# Mutations in a minibinder against a bacterial class II aminoacyl-tRNA synthetase domain

The target is a bacterial protein with a class II aminoacyl-tRNA synthetase family domain, and the sequence used may be only part of the full protein. Its site combines an exposed β-strand, neighboring helices and several charged loops.

Target sequence: MKIQAPRGMRDFTPALLRKRNYVIDILKQQFTHYGFLPIETPAMELLSSLTGKYGDEGDQLMFKVLNSRIHEQKDAAAIQAALLTLATSGKDSTLITERALRYDLTVPFARFVASHQHELQFPFRRYQIQPVWRADRPQKGRYREFWQCDIDSIGAKSLLNECEVLQLCDAVLNA

Starting minibinder, 63 residues: DDEEKFEEFVEAVKEKLKELVDDNDDDDDDINFDMSMHRYKSKDGEYYYNSLKIDIDFEDKDN

In the starting design, the binder's second strand pairs with the target backbone from Trp147 to Gly155, while its helix lies against target Ile26, Leu27, Gln30, Phe31, Tyr34 and Phe36. All structures and outcomes here are computed predictions, and none has been tested experimentally. Each mutant is built from and compared with the reference, the best design up to that point.

## p.Asp57His

With p.Asp57His, predicted affinity increases. The original aspartate, on the binder's second strand, only grazes target Gly141, Arg142 and Tyr143. Histidine hydrogen-bonds to target Arg142 and rests against both it and Phe146, so its ring probably fills this surface better. Binder Asp29 and Asp34 also gain salt bridges to target Arg10 and Arg142, respectively. This mutant becomes the reference.

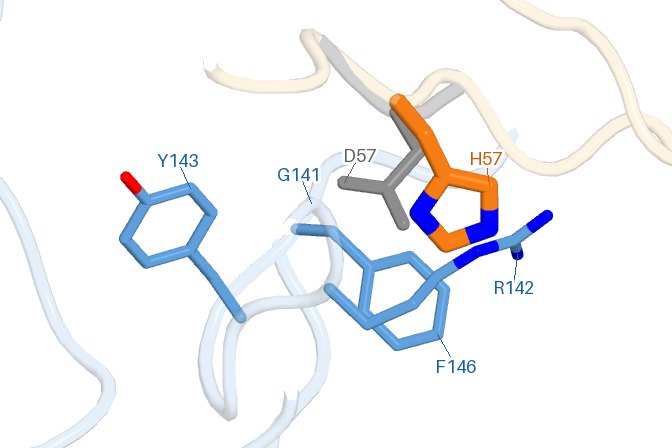
The p.Asp57His site, with the old side chain gray, the new one orange, and target Gly141, Arg142, Tyr143 and Phe146 blue. Throughout, dashed lines are the polar contacts of just the one model drawn; a bond that most other predictions lack is treated as absent in the text.

## p.Val13Tyr, p.Phe33Tyr and p.Glu46Ser

Together, p.Val13Tyr, p.Phe33Tyr and p.Glu46Ser are predicted to be strongly deleterious. Binder Tyr13 reaches target Leu27 and Phe31, but other helix contacts with target Tyr22, Val23 and Tyr34 disappear. Binder Tyr33 loses target Val23, and Ser46 keeps only its backbone hydrogen bond to target Lys157. Extra bulk may disturb the helix packing, though no mutation is isolated. None is kept.

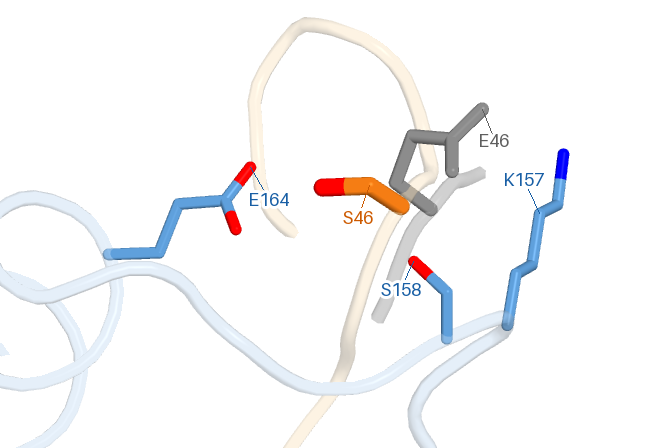
The p.Glu46Ser site beside target Lys157, Ser158 and Glu164.

## p.Asp29Tyr, p.Asn50Tyr and p.Leu52Met

The combination of p.Asp29Tyr, p.Asn50Tyr and p.Leu52Met is favored by the calculation. On the binder's first strand, Tyr29 stays against target Leu16 but gives up polar bonds to target Arg10 and Lys19; binder Asp60 now pairs with that arginine. On the second strand, Tyr50 and Met52 preserve the backbone bonds to target Ser153 and Ile151. These contacts do not clearly explain the gain. All three mutations pass into the new reference.

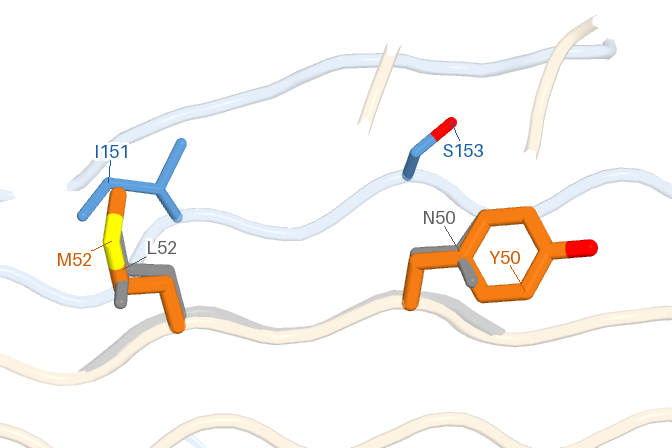
The p.Leu52Met and p.Asn50Tyr sites opposite target Ile151 and Ser153.

## p.Ile31Val

On its own, p.Ile31Val is predicted to be neutral. The shorter side chain on the first strand nearly loses contact with target Lys19, suggesting that this packing contributes little. The reference keeps Ile31.

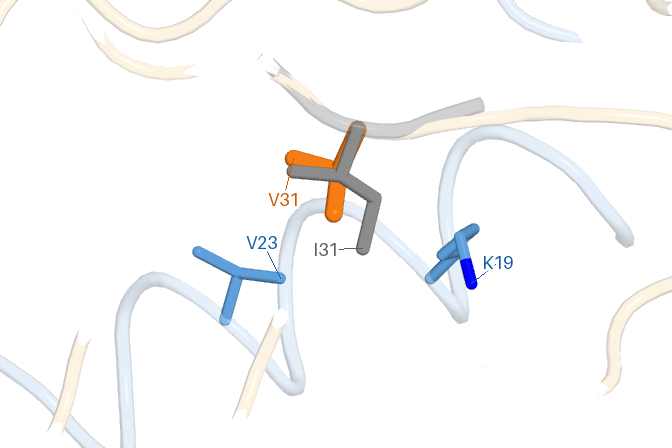
The p.Ile31Val site near target Lys19 and Val23.

## p.Asp23Glu

Predicted affinity is essentially unchanged by p.Asp23Glu. Asp23, in the binder's helix, has no stable partner on the target, whereas the longer glutamate hydrogen-bonds to target Tyr22. Such a bond may merely replace bonds to water. The mutation is not adopted.

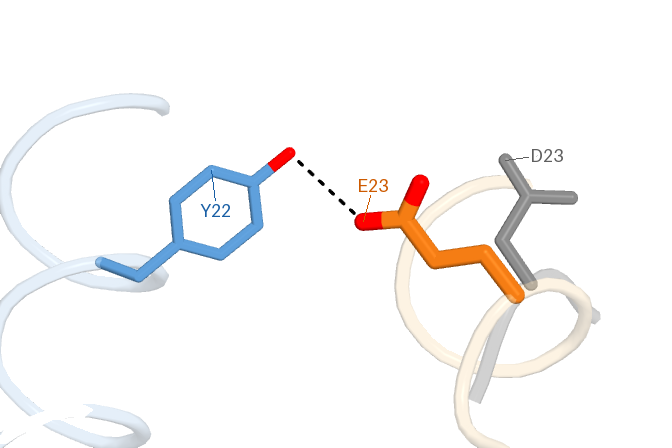
The p.Asp23Glu site with target Tyr22.

## p.Ala12Ser, p.Asp23Glu and p.Glu59Ile

The mutant carrying p.Ala12Ser, p.Asp23Glu and p.Glu59Ile is predicted to be neutral. In the binder's helix, Ser12 stays against target Tyr34 and adds hydrogen bonds to it and Gln30, while Glu23 again reaches target Tyr22. Binder Ile59 retains target Gly141 but loses Lys140. Gains and losses may be small or may cancel, and the reference stands.

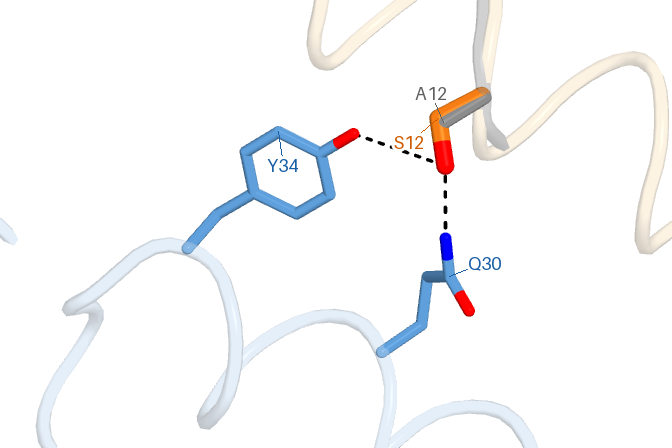
The p.Ala12Ser site with target Gln30 and Tyr34.

## p.Leu20Asn, p.Tyr40Asn and p.His57Phe

With p.Leu20Asn, p.Tyr40Asn and p.His57Phe, predicted affinity decreases. Binder Asn20 still touches target Tyr22 and Ile26, adding a hydrogen bond to the tyrosine. Binder Asn40 exchanges packing against target Leu168 and Ala171 for a bond to the latter's backbone. Binder Phe57 keeps target Phe146 but leaves Arg142, which also loses its salt bridge to binder Asp34. Placing polar amides on nonpolar surfaces is a plausible cost, but the effects cannot be separated. The set is dropped.

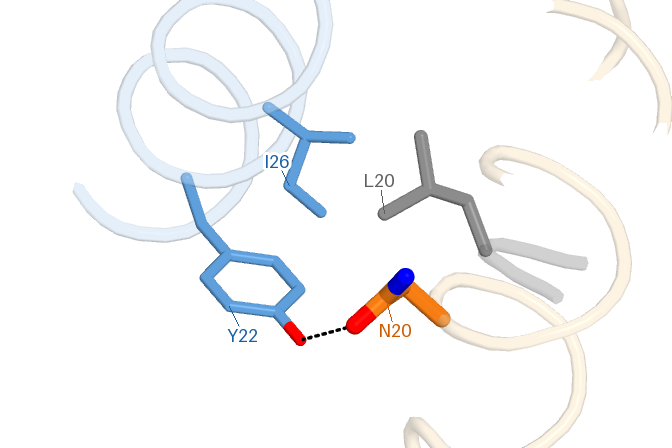
The p.Leu20Asn site with target Tyr22 and Ile26, the old binder superimposed on the new pose.

## p.Ala12Ser, p.Asn24Val and p.Tyr47Asp

The calculation neither favors nor disfavors p.Ala12Ser, p.Asn24Val and p.Tyr47Asp together. Binder Ser12 again bonds to target Gln30 and Tyr34, and loop residue Val24 meets target Tyr22. On the second strand, Asp47 forfeits the tyrosine's packing against target Ala156, Leu160 and Leu168. That packing is either dispensable or offset here. The reference is retained.

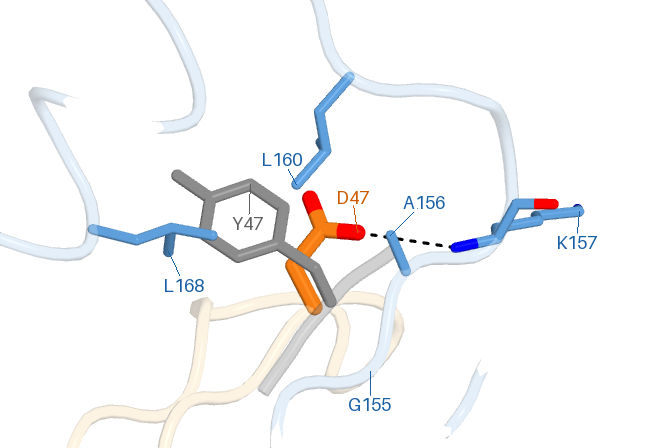
The p.Tyr47Asp site among target Gly155, Ala156, Lys157, Leu160 and Leu168.

## p.Asn32Glu, p.Met52Leu and p.His57Glu

Combining p.Asn32Glu, p.Met52Leu and p.His57Glu leaves predicted affinity about level. Binder Glu32 has no lasting target contact, and Leu52 engages target Ile151 as methionine does. Binder Glu57 keeps target Phe146, although target Arg142 loses both this residue's packing and the salt bridge to binder Asp34. Reaching the phenylalanine may therefore matter more than having a ring at position 57, though the other mutations cloud the comparison. Nothing is carried forward.

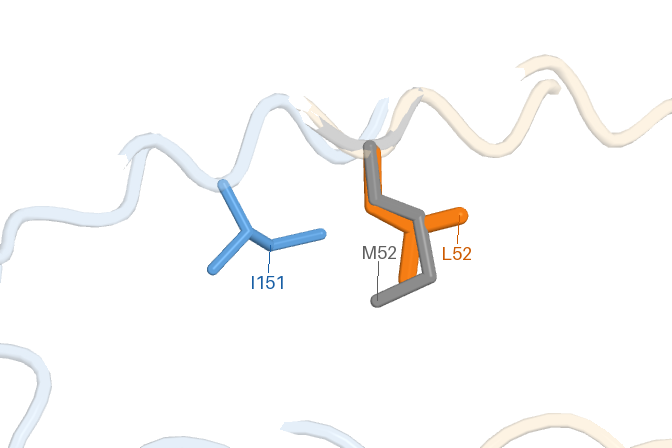
The p.Met52Leu site against target Ile151.

## p.Phe9Tyr, p.Tyr29Glu and p.Tyr49Leu

As a group, p.Phe9Tyr, p.Tyr29Glu and p.Tyr49Leu are disfavored by the calculation. Phe9, in the binder's helix, sits among target Phe31, Tyr34, Phe36 and Ile151. Tyrosine there loses target Phe31 and Ile151, perhaps because its hydroxyl suits the nonpolar pocket poorly. Binder Leu49 loses the hydrogen bond to target Asp152 and contact with Val172. Binder Glu29 gains a salt bridge to target Arg10, apparently too little to compensate. The reference is unchanged.

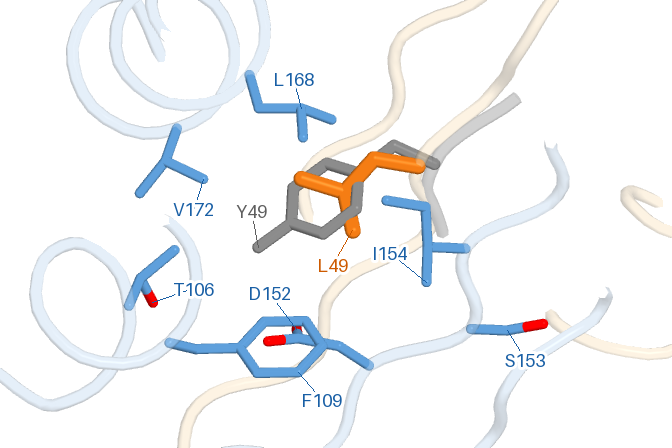
The p.Tyr49Leu site with target residues including Asp152, Ile154, Leu168 and Val172.

## p.Phe9Glu, p.Glu46Val and p.Tyr48Leu

With p.Phe9Glu, p.Glu46Val and p.Tyr48Leu, predicted affinity decreases sharply. The binder shifts, and its Glu9 lies outside the aromatic pocket, against target Leu166 and near the like-charged Asp170. Binder Val46 loses its backbone bond to target Lys157, and Leu48 pairs with target Ala156 instead of Gly155. The cost of burying a charge in the pocket could drive this rearrangement, although the other mutations may contribute. All are discarded.

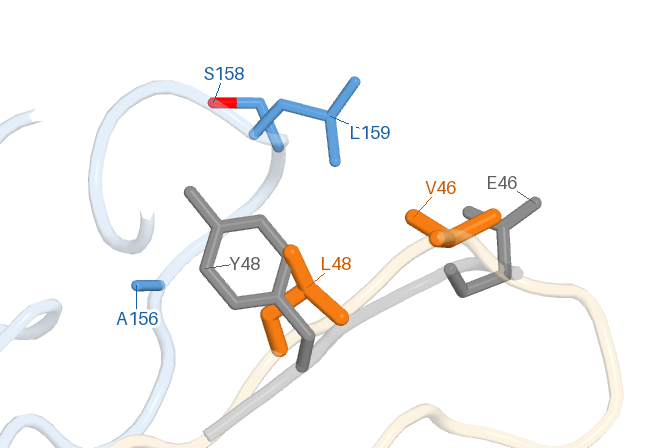
The p.Tyr48Leu and p.Glu46Val sites with target Ala156, Ser158 and Leu159, the old binder superimposed on the new pose.

## p.Lys16Ala, p.His38Thr and p.Tyr47Phe

Jointly, p.Lys16Ala, p.His38Thr and p.Tyr47Phe are predicted to be neutral. Binder Ala16 largely withdraws from target Ile26 and Gln30. On the first strand, Thr38 keeps target Ala175 and trades Val172 for Ala171. Binder Phe47 keeps target Leu160 and meets Ile154 in place of Ala156 and Leu168. These positions seem adaptable, but the reference stays.

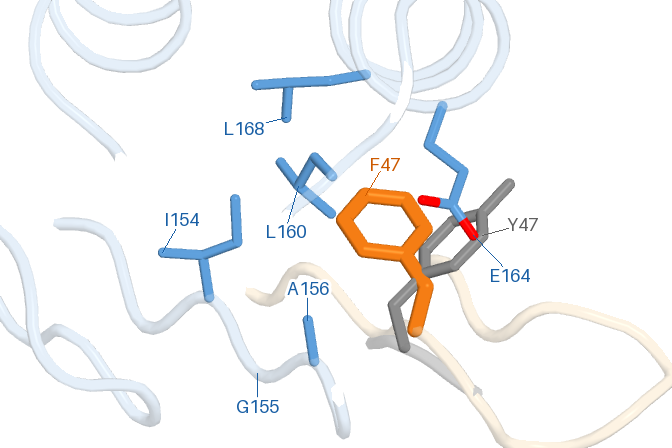
The p.Tyr47Phe site with target residues including Ile154, Ala156, Leu160 and Leu168.

## p.Asn24Val

Alone, p.Asn24Val makes no appreciable difference to predicted affinity. Asparagine in this binder loop hydrogen-bonds to target Lys19; valine does so through its backbone and also leans on target Tyr22. Binder Leu20 gains target Val23 and Leu27 while binder Ile31 loses target Lys19, suggesting an even exchange. Asn24 is retained.

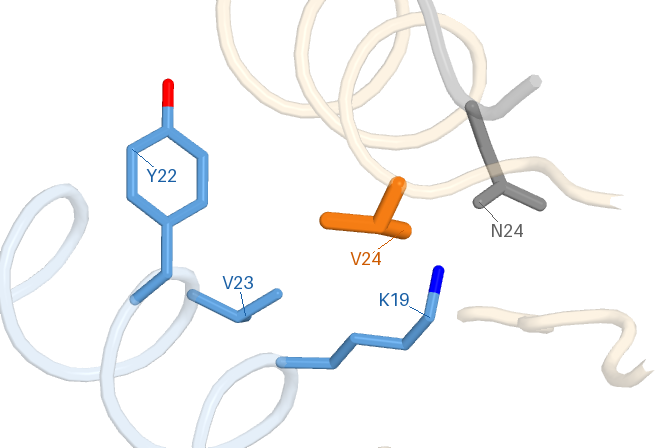
The p.Asn24Val site beside target Lys19, Tyr22 and Val23.

## p.Asp60Glu

The mutation p.Asp60Glu is predicted to be neutral. At the end of the binder's second strand, glutamate loses the salt bridge to target Arg10 and only brushes Lys140. That ion pair therefore seems to add little. The reference keeps Asp60.

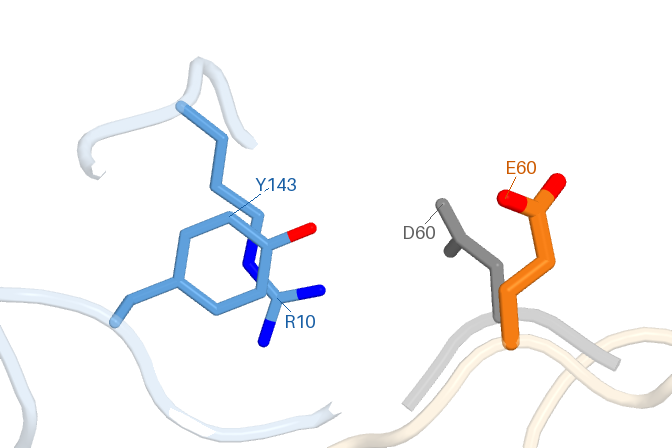
The p.Asp60Glu site near target Arg10 and Tyr143.

## p.Glu8Ala, p.Lys16Gln and p.Asn32Lys

After p.Glu8Ala, p.Lys16Gln and p.Asn32Lys, predicted affinity holds steady. Binder positions 8 and 32 remain at the fringe, skimming target Tyr34 and Arg142, respectively. Binder Gln16 preserves the packing against target Ile26 and Gln30 and adds a hydrogen bond to the latter. Again an extra polar contact brings no evident gain, and the set is not adopted.

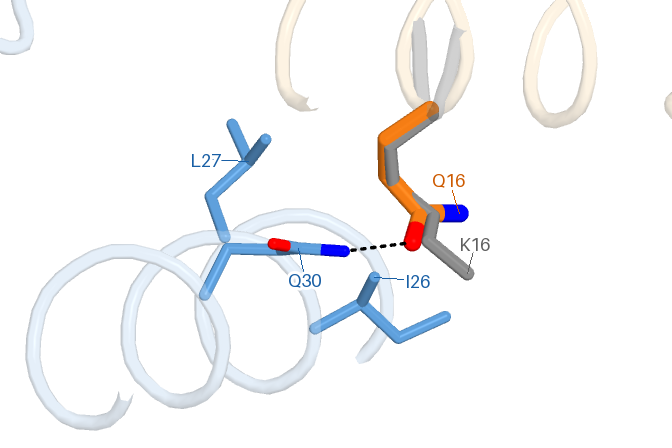
The p.Lys16Gln site with target Ile26, Leu27 and Gln30.

## p.Phe9His, p.Ile31Leu and p.Glu59Gln

The mutant with p.Phe9His, p.Ile31Leu and p.Glu59Gln is strongly disfavored by the calculation. The binder moves, and its His9 leaves the aromatic pocket for a glancing contact with target Asp170. Binder Leu31 just reaches target Val23, and Gln59 bonds to the backbone of target Gly141. Other substitutions at positions 31 and 59 occur in neutral mutants, so the smaller, more polar ring at position 9 is the likeliest cause. The reference stands.

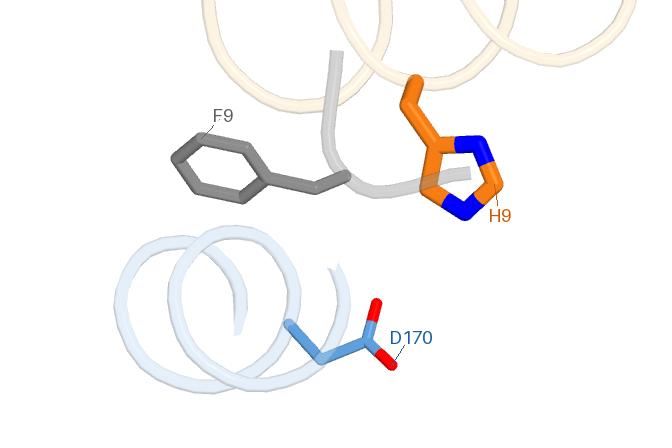
The p.Phe9His site with target Asp170, the old binder superimposed on the new pose.

## p.Tyr40Phe

Removing a hydroxyl through p.Tyr40Phe is predicted to be neutral. This ring on the binder's first strand stays against target Ala171 but loses Leu168, so neither the hydroxyl nor that contact appears essential. Tyr40 is kept.

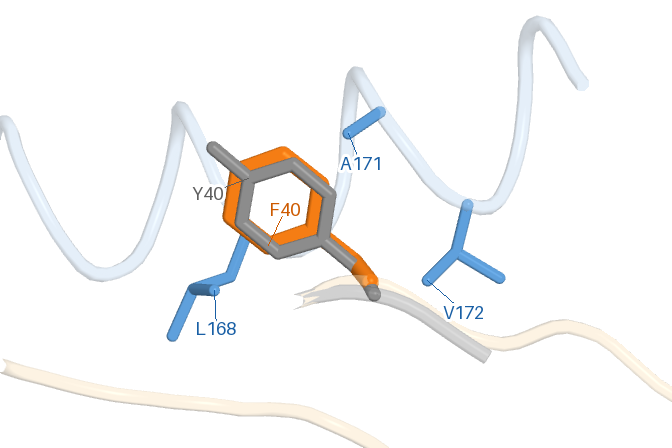
The p.Tyr40Phe site with target Leu168, Ala171 and Val172.

## The final design: p.Asp29Tyr, p.Asn50Tyr, p.Leu52Met and p.Asp57His

The best design overall carries p.Asp57His plus the jointly introduced p.Asp29Tyr, p.Asn50Tyr and p.Leu52Met. Its predicted affinity is higher than that of the starting design, and its interface is modelled with confidence.

Final sequence: DDEEKFEEFVEAVKEKLKELVDDNDDDDYDINFDMSMHRYKSKDGEYYYYSMKIDIHFEDKDN

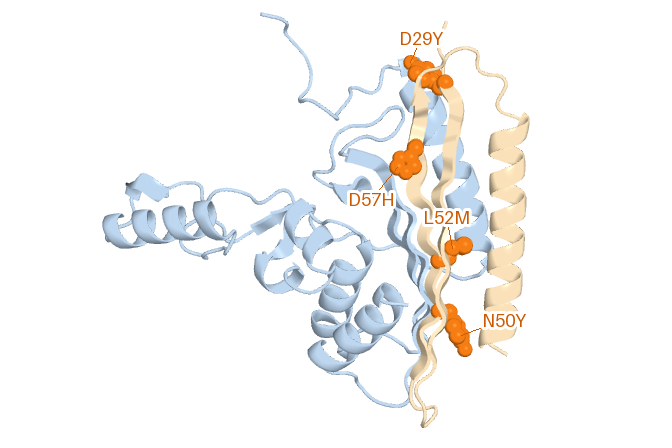
The final complex, with the target pale blue, the binder pale orange and side chains that differ from the start as orange spheres.

## What this target wants from a binder

The predictions favor a binder whose even-numbered residues from 46 to 56 pair with the target backbone from Lys157 to Trp147, alongside a helix that places Phe9 among target Phe31, Tyr34, Phe36 and Ile151. Every mutant replacing that phenylalanine is disfavored, although each carries other mutations too.

At binder position 57, the calculation appears to prefer a side chain that reaches target Phe146, and histidine there is the only mutation predicted to be beneficial in isolation. The favored designs also keep nonpolar Leu20 and Phe33 against the target helix, an aromatic ring at position 40, and Tyr49 for both packing and a hydrogen bond to target Asp152. Support for these comes mostly from combined mutations. Binder Phe58 nestles among target Phe12, Leu16, Lys19 and Arg20, but is never varied.

The predictions argue against polar or charged residues at binder position 9 and, less certainly, against asparagine at 20 and 40 or tyrosine at 13 and 33. Extra hydrogen bonds from positions 12, 16 and 23 bring no computed benefit, so preserving the nonpolar packing and strand pairing takes priority.